# Mutations at the interface between a minibinder and a Bacillota dUTPase

The binding site on this dUTPase from Bacillota mixes exposed aromatic and aliphatic side chains with many carboxylates and a few basic groups. A binder has to cover the nonpolar surface without burying the neighboring charges unpaired. Nothing described here was made or assayed: the structures and the effects on binding are all computed.

Target sequence: MTTNVFDVMLQKQKELQLRLGMDLDNFTPKERAAFVKEFSLWAIDEYSEMLHELPYAKGWSKKYDKPDYDHEKQYQLCKEEFIDVLTFSMSVAAALGFTGEEMERMYLEKNGVNHKRQDNNY

Starting design, a 92-residue minibinder: SDEDEELALELVDILFAGAERGANAEELDEIIRQFAEATGNRKLGRFFLPMFRFFAVRAEDEGEDVNSEEGLEEIIEALMEAFRRLEALLRQ

This is the structural model for those sequences.
Amino acid sequence: MTTNVFDVMLQKQKELQLRLGMDLDNFTPKERAAFVKEFSLWAIDEYSEMLHELPYAKGWSKKYDKPDYDHEKQYQLCKEEFIDVLTFSMSVAAALGFTGEEMERMYLEKNGVNHKRQDNNY
Amino acid sequence: SDEDEELALELVDILFAGAERGANAEELDEIIRQFAEATGNRKLGRFFLPMFRFFAVRAEDEGEDVNSEEGLEEIIEALMEAFRRLEALLRQ
Repeated sequence: MTTNVFDVMLQKQKELQLRLGMDLDNFTPKERAAFVKEFSLWAIDEYSEMLHELPYAKGWSKKYDKPDYDHEKQYQLCKEEFIDVLTFSMSVAAALGFTGEEMERMYLEKNGVNHKRQDNNY
Repeated sequence: SDEDEELALELVDILFAGAERGANAEELDEIIRQFAEATGNRKLGRFFLPMFRFFAVRAEDEGEDVNSEEGLEEIIEALMEAFRRLEALLRQ
């Protein structure tokens, strides 16, 4: 399958938001700004929620060393919260007009990776 | 959940009452924030605040008076409909 995983995520978010009454492809400039701003702020809040699940995040707490504290369960909860952050971020990316190809290219460029893909752009 | 739905309906009732008493969009925004804090339900704040603000911007951009009772009631109806659709999706 040749589908870019970023394209899959963008499409899923567009479908979800459309069912909720928001057509990300047809925002006015003011609607786009409102969506991007508010959903970016709530993604930041989701990071805070993730940190509440992280073992040892509260350095003063002794609960993390008790026998009944399940470190593996808490790390799994952190991963679930991180996926929520990603979900909000992909909705914002869709509202900004990203394509999956653009996301892949820009990510690799920012990582300092001048991938062979650039050598193949004839 | 059933508890989230009950709180959402209570919040919607409070918002309608506010609009009927002449509250403006900024005051309804504050009511949503305070309700989420008082109940400790982060899901309600996470859904209702950004959606309220988005629908208010949409209504204003379309030329509606978002501080009139009628304009606010339309925004509240849009919120409730979006919430119902989200609940339906989560039950699949």

The binder meets the target through helices 3 and 4. Helix 3 runs from target E49 past W42, F39 and E38 to E31 and T28, while helix 4 lies against target R19 and L20. Each round mutates the best design so far, called the reference, and is compared with it. All mutations are in the binder.

## Round 1: E81Q and E87M

Carrying E81Q and E87M, the binder is predicted to attach about as firmly as before. Neither of these helix 4 positions holds a steady contact with the target, before or after, which probably explains why losing their charges matters little. The reference is unchanged.

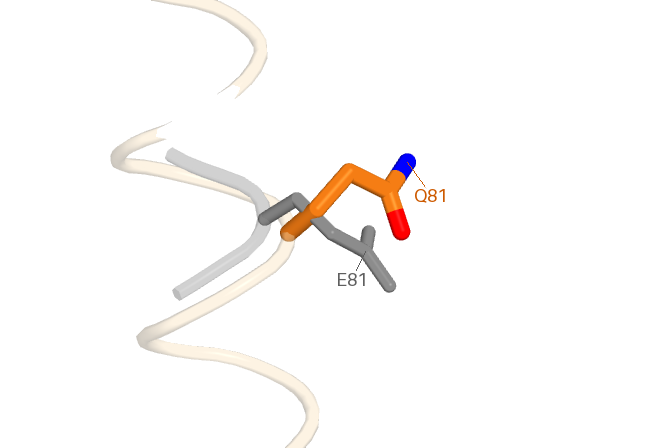
E81Q has no target residue near enough to draw; close-ups show the old side chain in gray, the new one in orange and any target residues in blue. Here and below, any dashes link polar atoms that lie close in one sampled model; the text counts only contacts that most of the models share.

## Round 2: L49E

The L49E mutant is expected to bind less avidly than the reference and is dropped. L49, on helix 3, rests against target W42, whereas the mutant has no reliably modelled binding position. A carboxylate is probably a poor substitute for leucine against an indole ring in an acidic neighborhood.

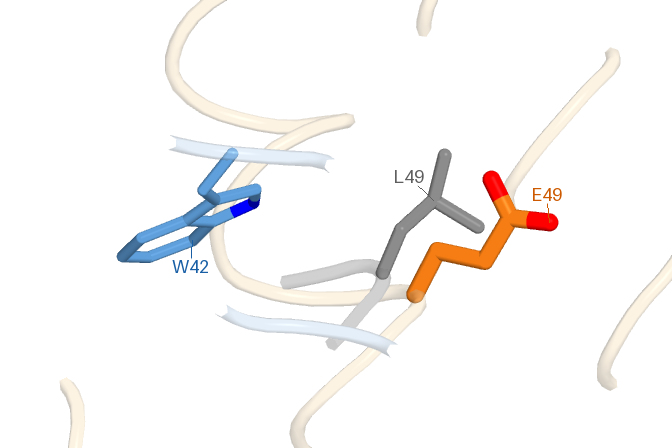
L49E is shown with target W42.

## Round 3: F55G, R58E and L89G

Together, F55G, R58E and L89G worsen predicted binding and are discarded. In the reference, F55 grazes target L20 and L89 lies against target R19. R58 forms a salt bridge with target E31 and a hydrogen bond to the target's G21 backbone. The mutant cannot be placed with confidence. Charge repulsion at E31 and helix destabilization by the glycines are both plausible causes.

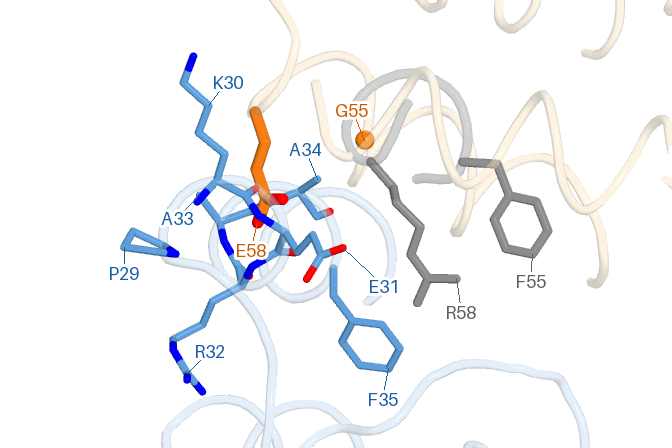
R58E and F55G are overlaid on the earlier design's pose, with target residues P29 to F35.

## Round 4: P50A, R58S and Q92E

The combination of P50A, R58S and Q92E seems to help binding in the prediction and becomes the reference. On helix 3, A50 keeps the proline's contact with target W42 but not with F39. S58 hydrogen-bonds to target E31, replacing the arginine's salt bridge and its bond to target G21. At the C-terminus, E92 forms a salt bridge with target R19, which Q92 only brushed.

Binder F47 and M51 also gain contacts with target W42 and F39, respectively, while binder R46 loses its salt bridge to target E46. A more regular helix without proline and the new terminal charge pair could both contribute, but their shares are unresolved.

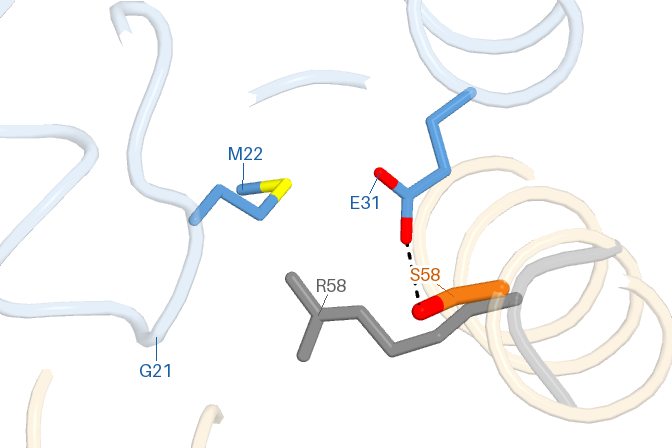
R58S is shown with target G21, M22 and E31.

## Round 5: L89E

Carrying L89E, the binder is predicted to attach far less firmly, so leucine stays. L89 lies against target R19, and although glutamate might in principle pair with that arginine, no dependable complex emerges. The position probably needs a nonpolar side chain to cover the arginine's aliphatic stem.

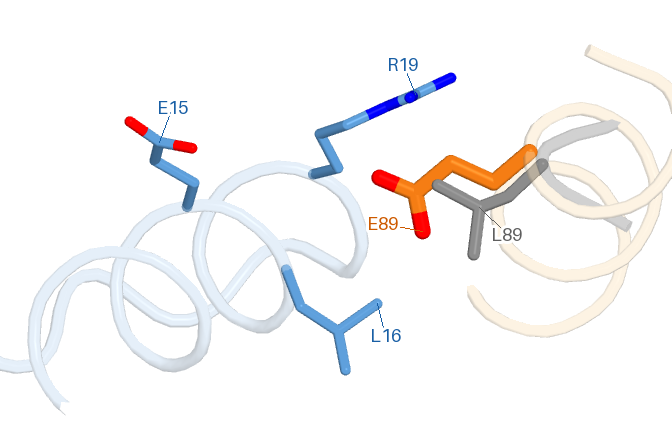
L89E is overlaid on the earlier design's pose, with target E15, L16 and R19.

## Round 6: R42S, R46K and R85F

The R42S, R46K and R85F mutant is expected to bind much less avidly and is rejected. In the reference, R42 pairs with target E49, R46 lies against target W42, and R85 skims target R19 and L20. The mutant's placement is uncertain. Arginine's flat guanidinium group may suit the indole better than lysine's amine does, but any of the three changes could be responsible.

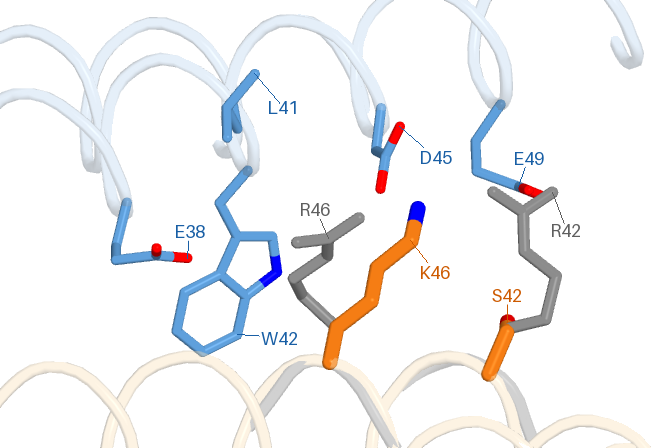
R46K and R42S are overlaid on the earlier design's pose, with target E38, L41, W42, D45 and E49.

## Round 7: F55G, D61N and L89M

As a set, F55G, D61N and L89M make predicted binding worse and are not kept. G55 loses the phenylalanine's light touch on target L20, G21 and M22. N61 retains the hydrogen bond to target T28 but no longer nestles against T28 and K30, and binder S58 stops resting against target E31.

Other changes look favorable: M89 reaches target L16 and L20 as well as R19, and binder V57 and R85 gain contacts. The losses on helix 3, or the flexibility of glycine there, may outweigh these gains.

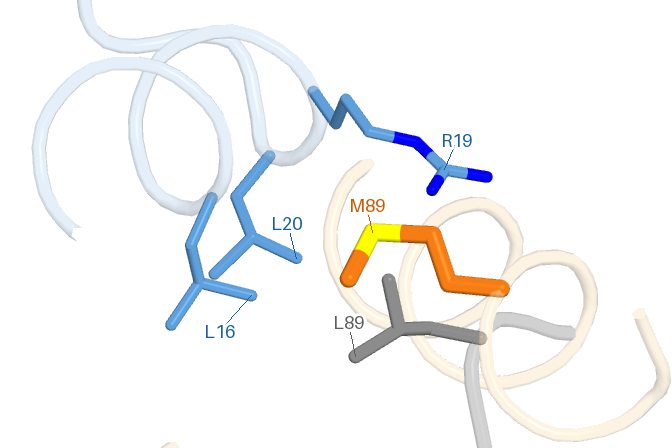
L89M is shown with target L16, R19 and L20.

## Round 8: R53Q and L89A

R53Q with L89A seems to hurt predicted binding severely, and the reference stands. Glutamine cannot reproduce the salt bridge from R53 to target E38, and alanine offers less surface than leucine to target R19. The mutant has no well-defined binding position, and either loss could account for that.

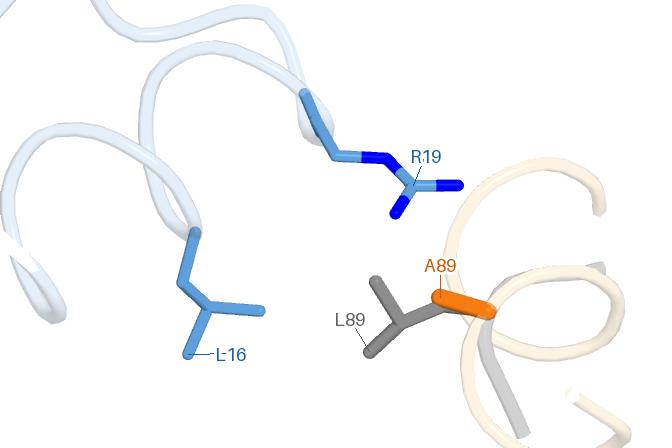
L89A is overlaid on the earlier design's pose, with target L16 and R19.

## Round 9: L89I

Carrying L89I, the binder is predicted to attach more firmly, and it becomes the reference. Where leucine contacted only target R19, isoleucine also reaches L16 and L20. Its branched shape apparently fits this nonpolar patch better. Methionine reached the same residues in round 7, but the accompanying mutations obscure its own effect.

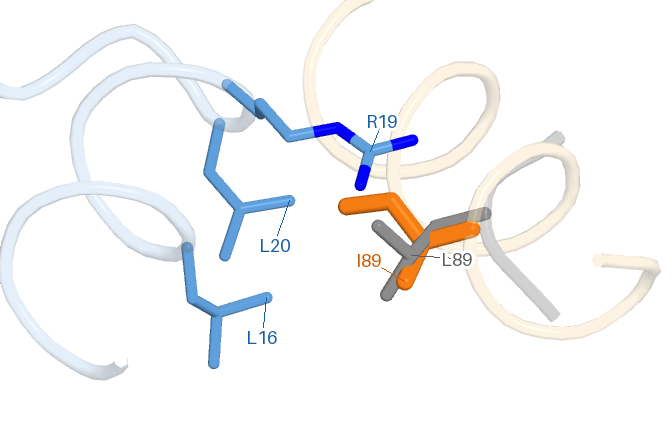
L89I is shown with target L16, R19 and L20.

## Round 10: M51L and E62K

The M51L and E62K mutant is expected to bind more avidly and takes over as the reference. On helix 3, L51 touches target M22 and F39, whereas M51 in the preceding reference touched only M22. E62 held a negative charge close to target E31, and K62 makes only glancing contact there. Better nonpolar fit and relief of repulsion are both reasonable explanations.

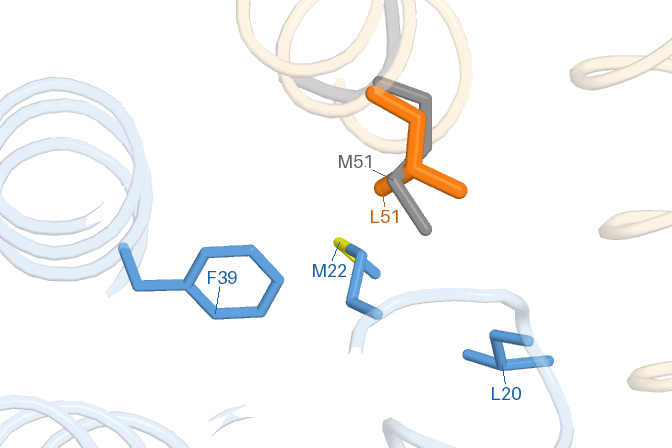
M51L is shown with target L20, M22 and F39.

## Round 11: D61R

D61R makes predicted binding worse and is set aside. D61 hydrogen-bonds to target T28 and sits against T28 and K30. Arginine stays beside T28 and forms a salt bridge with target E31, but gives up the hydrogen bond and the K30 contact. A short acceptor appears to suit this spot better than a long cation, even one that finds a partner.

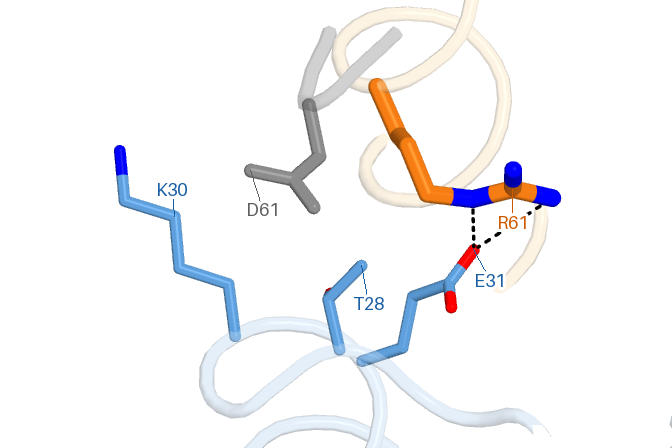
D61R is shown with target T28, K30 and E31.

## Round 12: R42Q, R53M and F55D

The combination of R42Q, R53M and F55D seems very harmful to predicted binding and is discarded. It removes the charges that pair with target E49 and E38, and puts a carboxylate where F55 skirted target L20, G21 and M22. No trustworthy complex results. As in round 8, R53 is lost in a large decline, but again not alone.

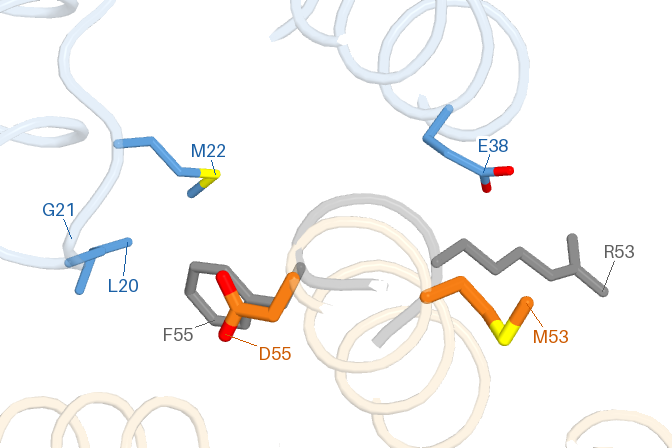
F55D and R53M are overlaid on the earlier design's pose, with target L20, G21, M22 and E38.

## Round 13: R46Y and V57N

Carrying R46Y and V57N, the binder is predicted to attach far less firmly, and neither is retained. In this reference, R46 both rests on target W42 and pairs with D45, while V57 fits against target K30 and A34. The mutant is not reliably placed. Tyrosine cannot supply the charge, and asparagine is polar and a poor helix former, so both are suspect.

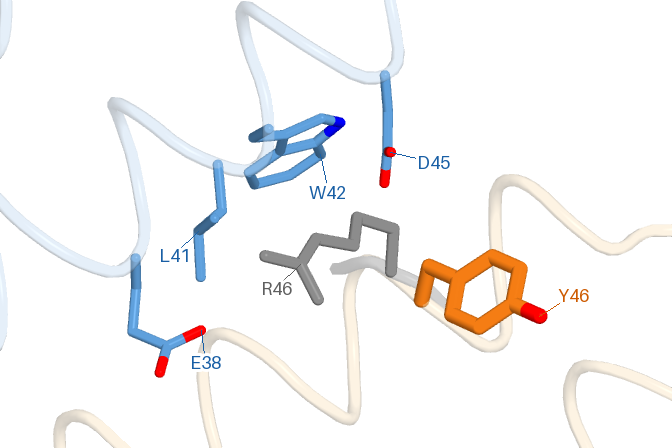
R46Y is overlaid on the earlier design's pose, with target E38, L41, W42 and D45.

## Round 14: R42F

The R42F mutant is expected to bind about as avidly as the reference, which stays in place. The salt bridge to target E49 disappears, and phenylalanine makes no lasting contact instead. This peripheral charge pair therefore seems dispensable, suggesting that the declines in rounds 6 and 12 owe more to the other mutations.

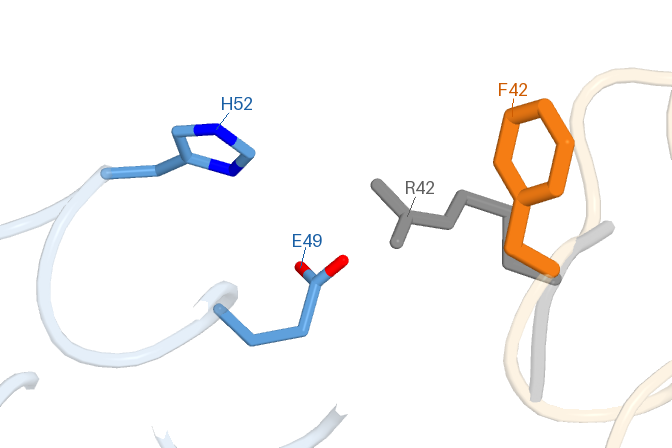
R42F is shown with target E49 and H52.

## Round 15: F47W and A82F

Together, F47W and A82F make predicted binding worse and are dropped. W47 contacts target W42 as phenylalanine did, and F82 on helix 4 extends the alanine's contact with target L20 to M22. Binder F54, F55 and R85 gain contacts, but L51 loses both target M22 and F39. The added bulk may displace a well-fitted part of the nonpolar core.

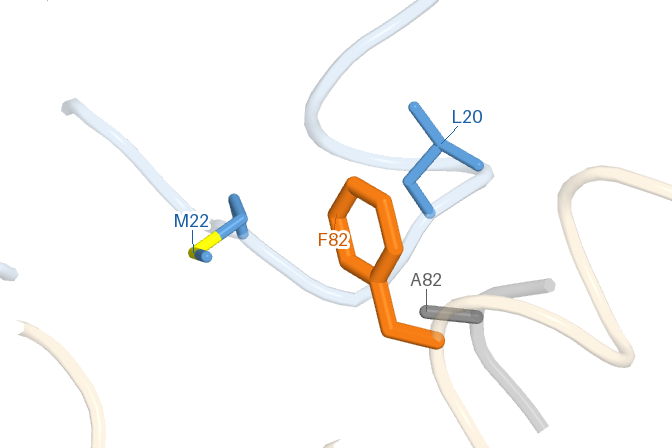
A82F is shown with target L20 and M22.

## Round 16: A17D and M80K

A17D with M80K seems to matter little for predicted binding, and the reference is kept. These positions, on helices 1 and 4, have no steady target contact in either design. Binder D61 no longer rests against target T28, with no evident cost.

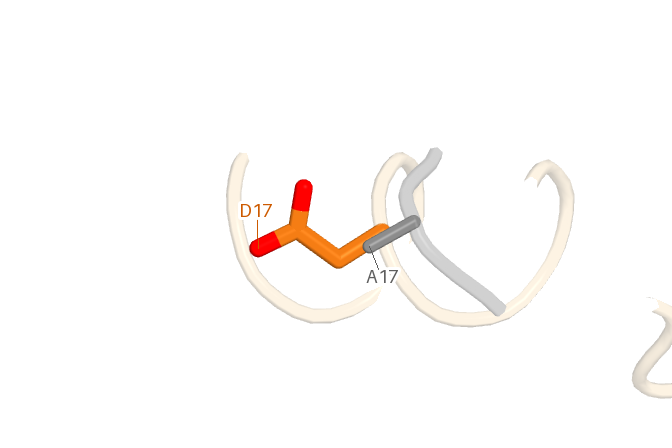
A17D is shown with no target residue near enough to draw.

## Round 17: E92R

Carrying E92R, the binder is predicted to attach far less firmly, so glutamate remains. The salt bridge to target R19 is lost, R92 finds no stable partner, and binder L51 loses contact with target F39. Replacing attraction to R19 with a like charge is the likely cause, which also supports a role for Q92E in round 4.

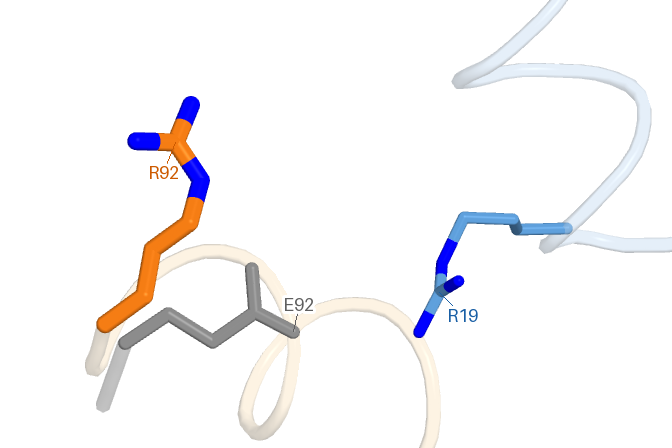
E92R is shown with target R19.

## Round 18: A17D

The A17D mutant is expected to bind much as the reference does and is not adopted. Neither alanine nor aspartate at this helix 1 position engages the target, consistent with round 16.

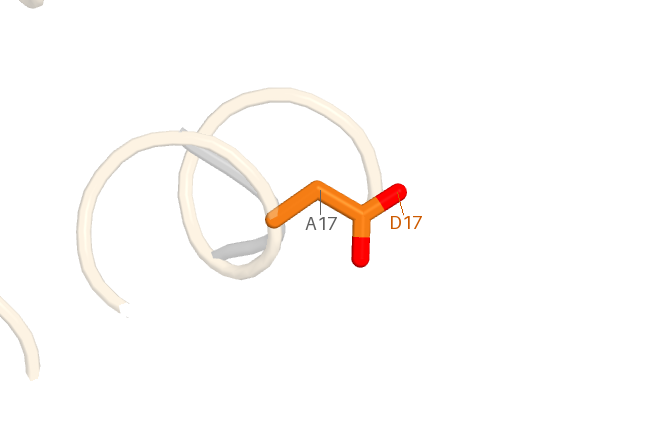
A17D appears alone, with no target residue within drawing range.

## Round 19: K43R, V57M and E92H

As a set, K43R, V57M and E92H make predicted binding much worse and are rejected. In the reference, K43 forms salt bridges with target E46 and E81, V57 sits against target K30 and A34, and E92 pairs with target R19. The mutant's position is unresolved. Losing the acid at 92 fits round 17, although the larger side chains at 43 and 57 may also interfere.

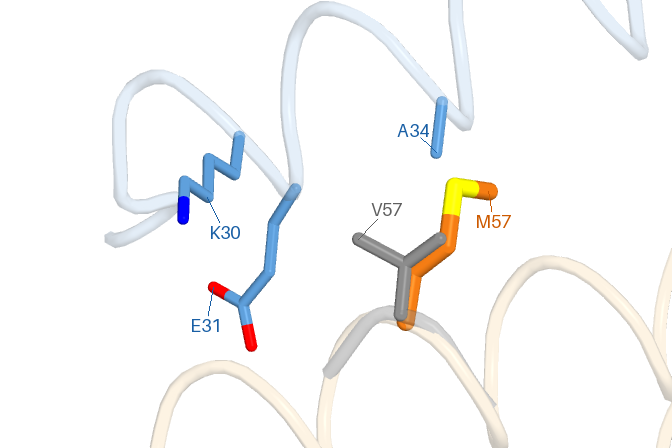
V57M is overlaid on the earlier design's pose, with target K30, E31 and A34.

## The final design

The best design is the round 10 reference, carrying P50A, M51L, R58S, E62K, L89I and Q92E. Its interface is modelled with confidence, and it is predicted to bind far better than the starting design.

Final sequence: SDEDEELALELVDILFAGAERGANAEELDEIIRQFAEATGNRKLGRFFLALFRFFAVSAEDKGEDVNSEEGLEEIIEALMEAFRRLEAILRE

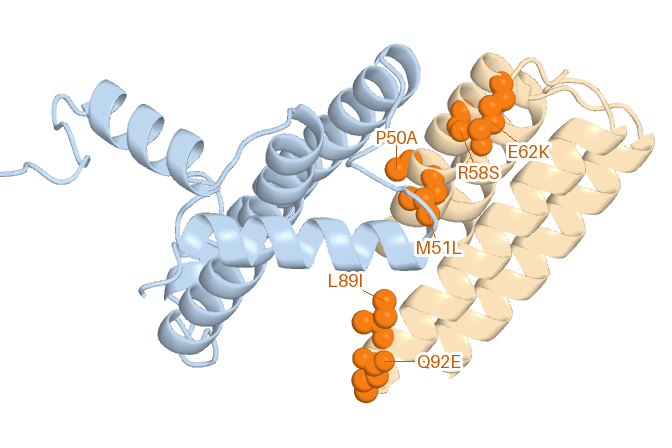
The final complex is shown with the target in pale blue, the binder in pale orange and the side chains that differ from the start as orange spheres.

## What the target wants from a binder

The predictions favor a closely fitted nonpolar face on helix 3. Binder F47 and A50 meet target W42, L51 meets M22 and F39, and V57 meets K30 and A34. F54, never varied, lies against target M22, F27, E31 and F35. On helix 4, the preferred arrangement is a small A82 against target L20 and isoleucine at 89 against L16 and R19.

Around this core, the predictions favor complementary polar groups. Binder E92 opposite target R19 and D61 at T28 are supported by single mutations. Binder K43, R46 and R53 pair with target E46 and E81, D45, and E38, respectively, although they were changed only in combinations, as were S58 and K62 beside target E31. Binder positions 17, 42, 80, 81 and 87 tolerate the substitutions tried.

The predictions argue against glutamate at binder positions 49 and 89 and arginine at 61 and 92. With less certainty, they disfavor glycine or aspartate at 55, added bulk at 47 and 82, and acids facing target E31. An extra contact or salt bridge is not enough when it costs an existing close fit.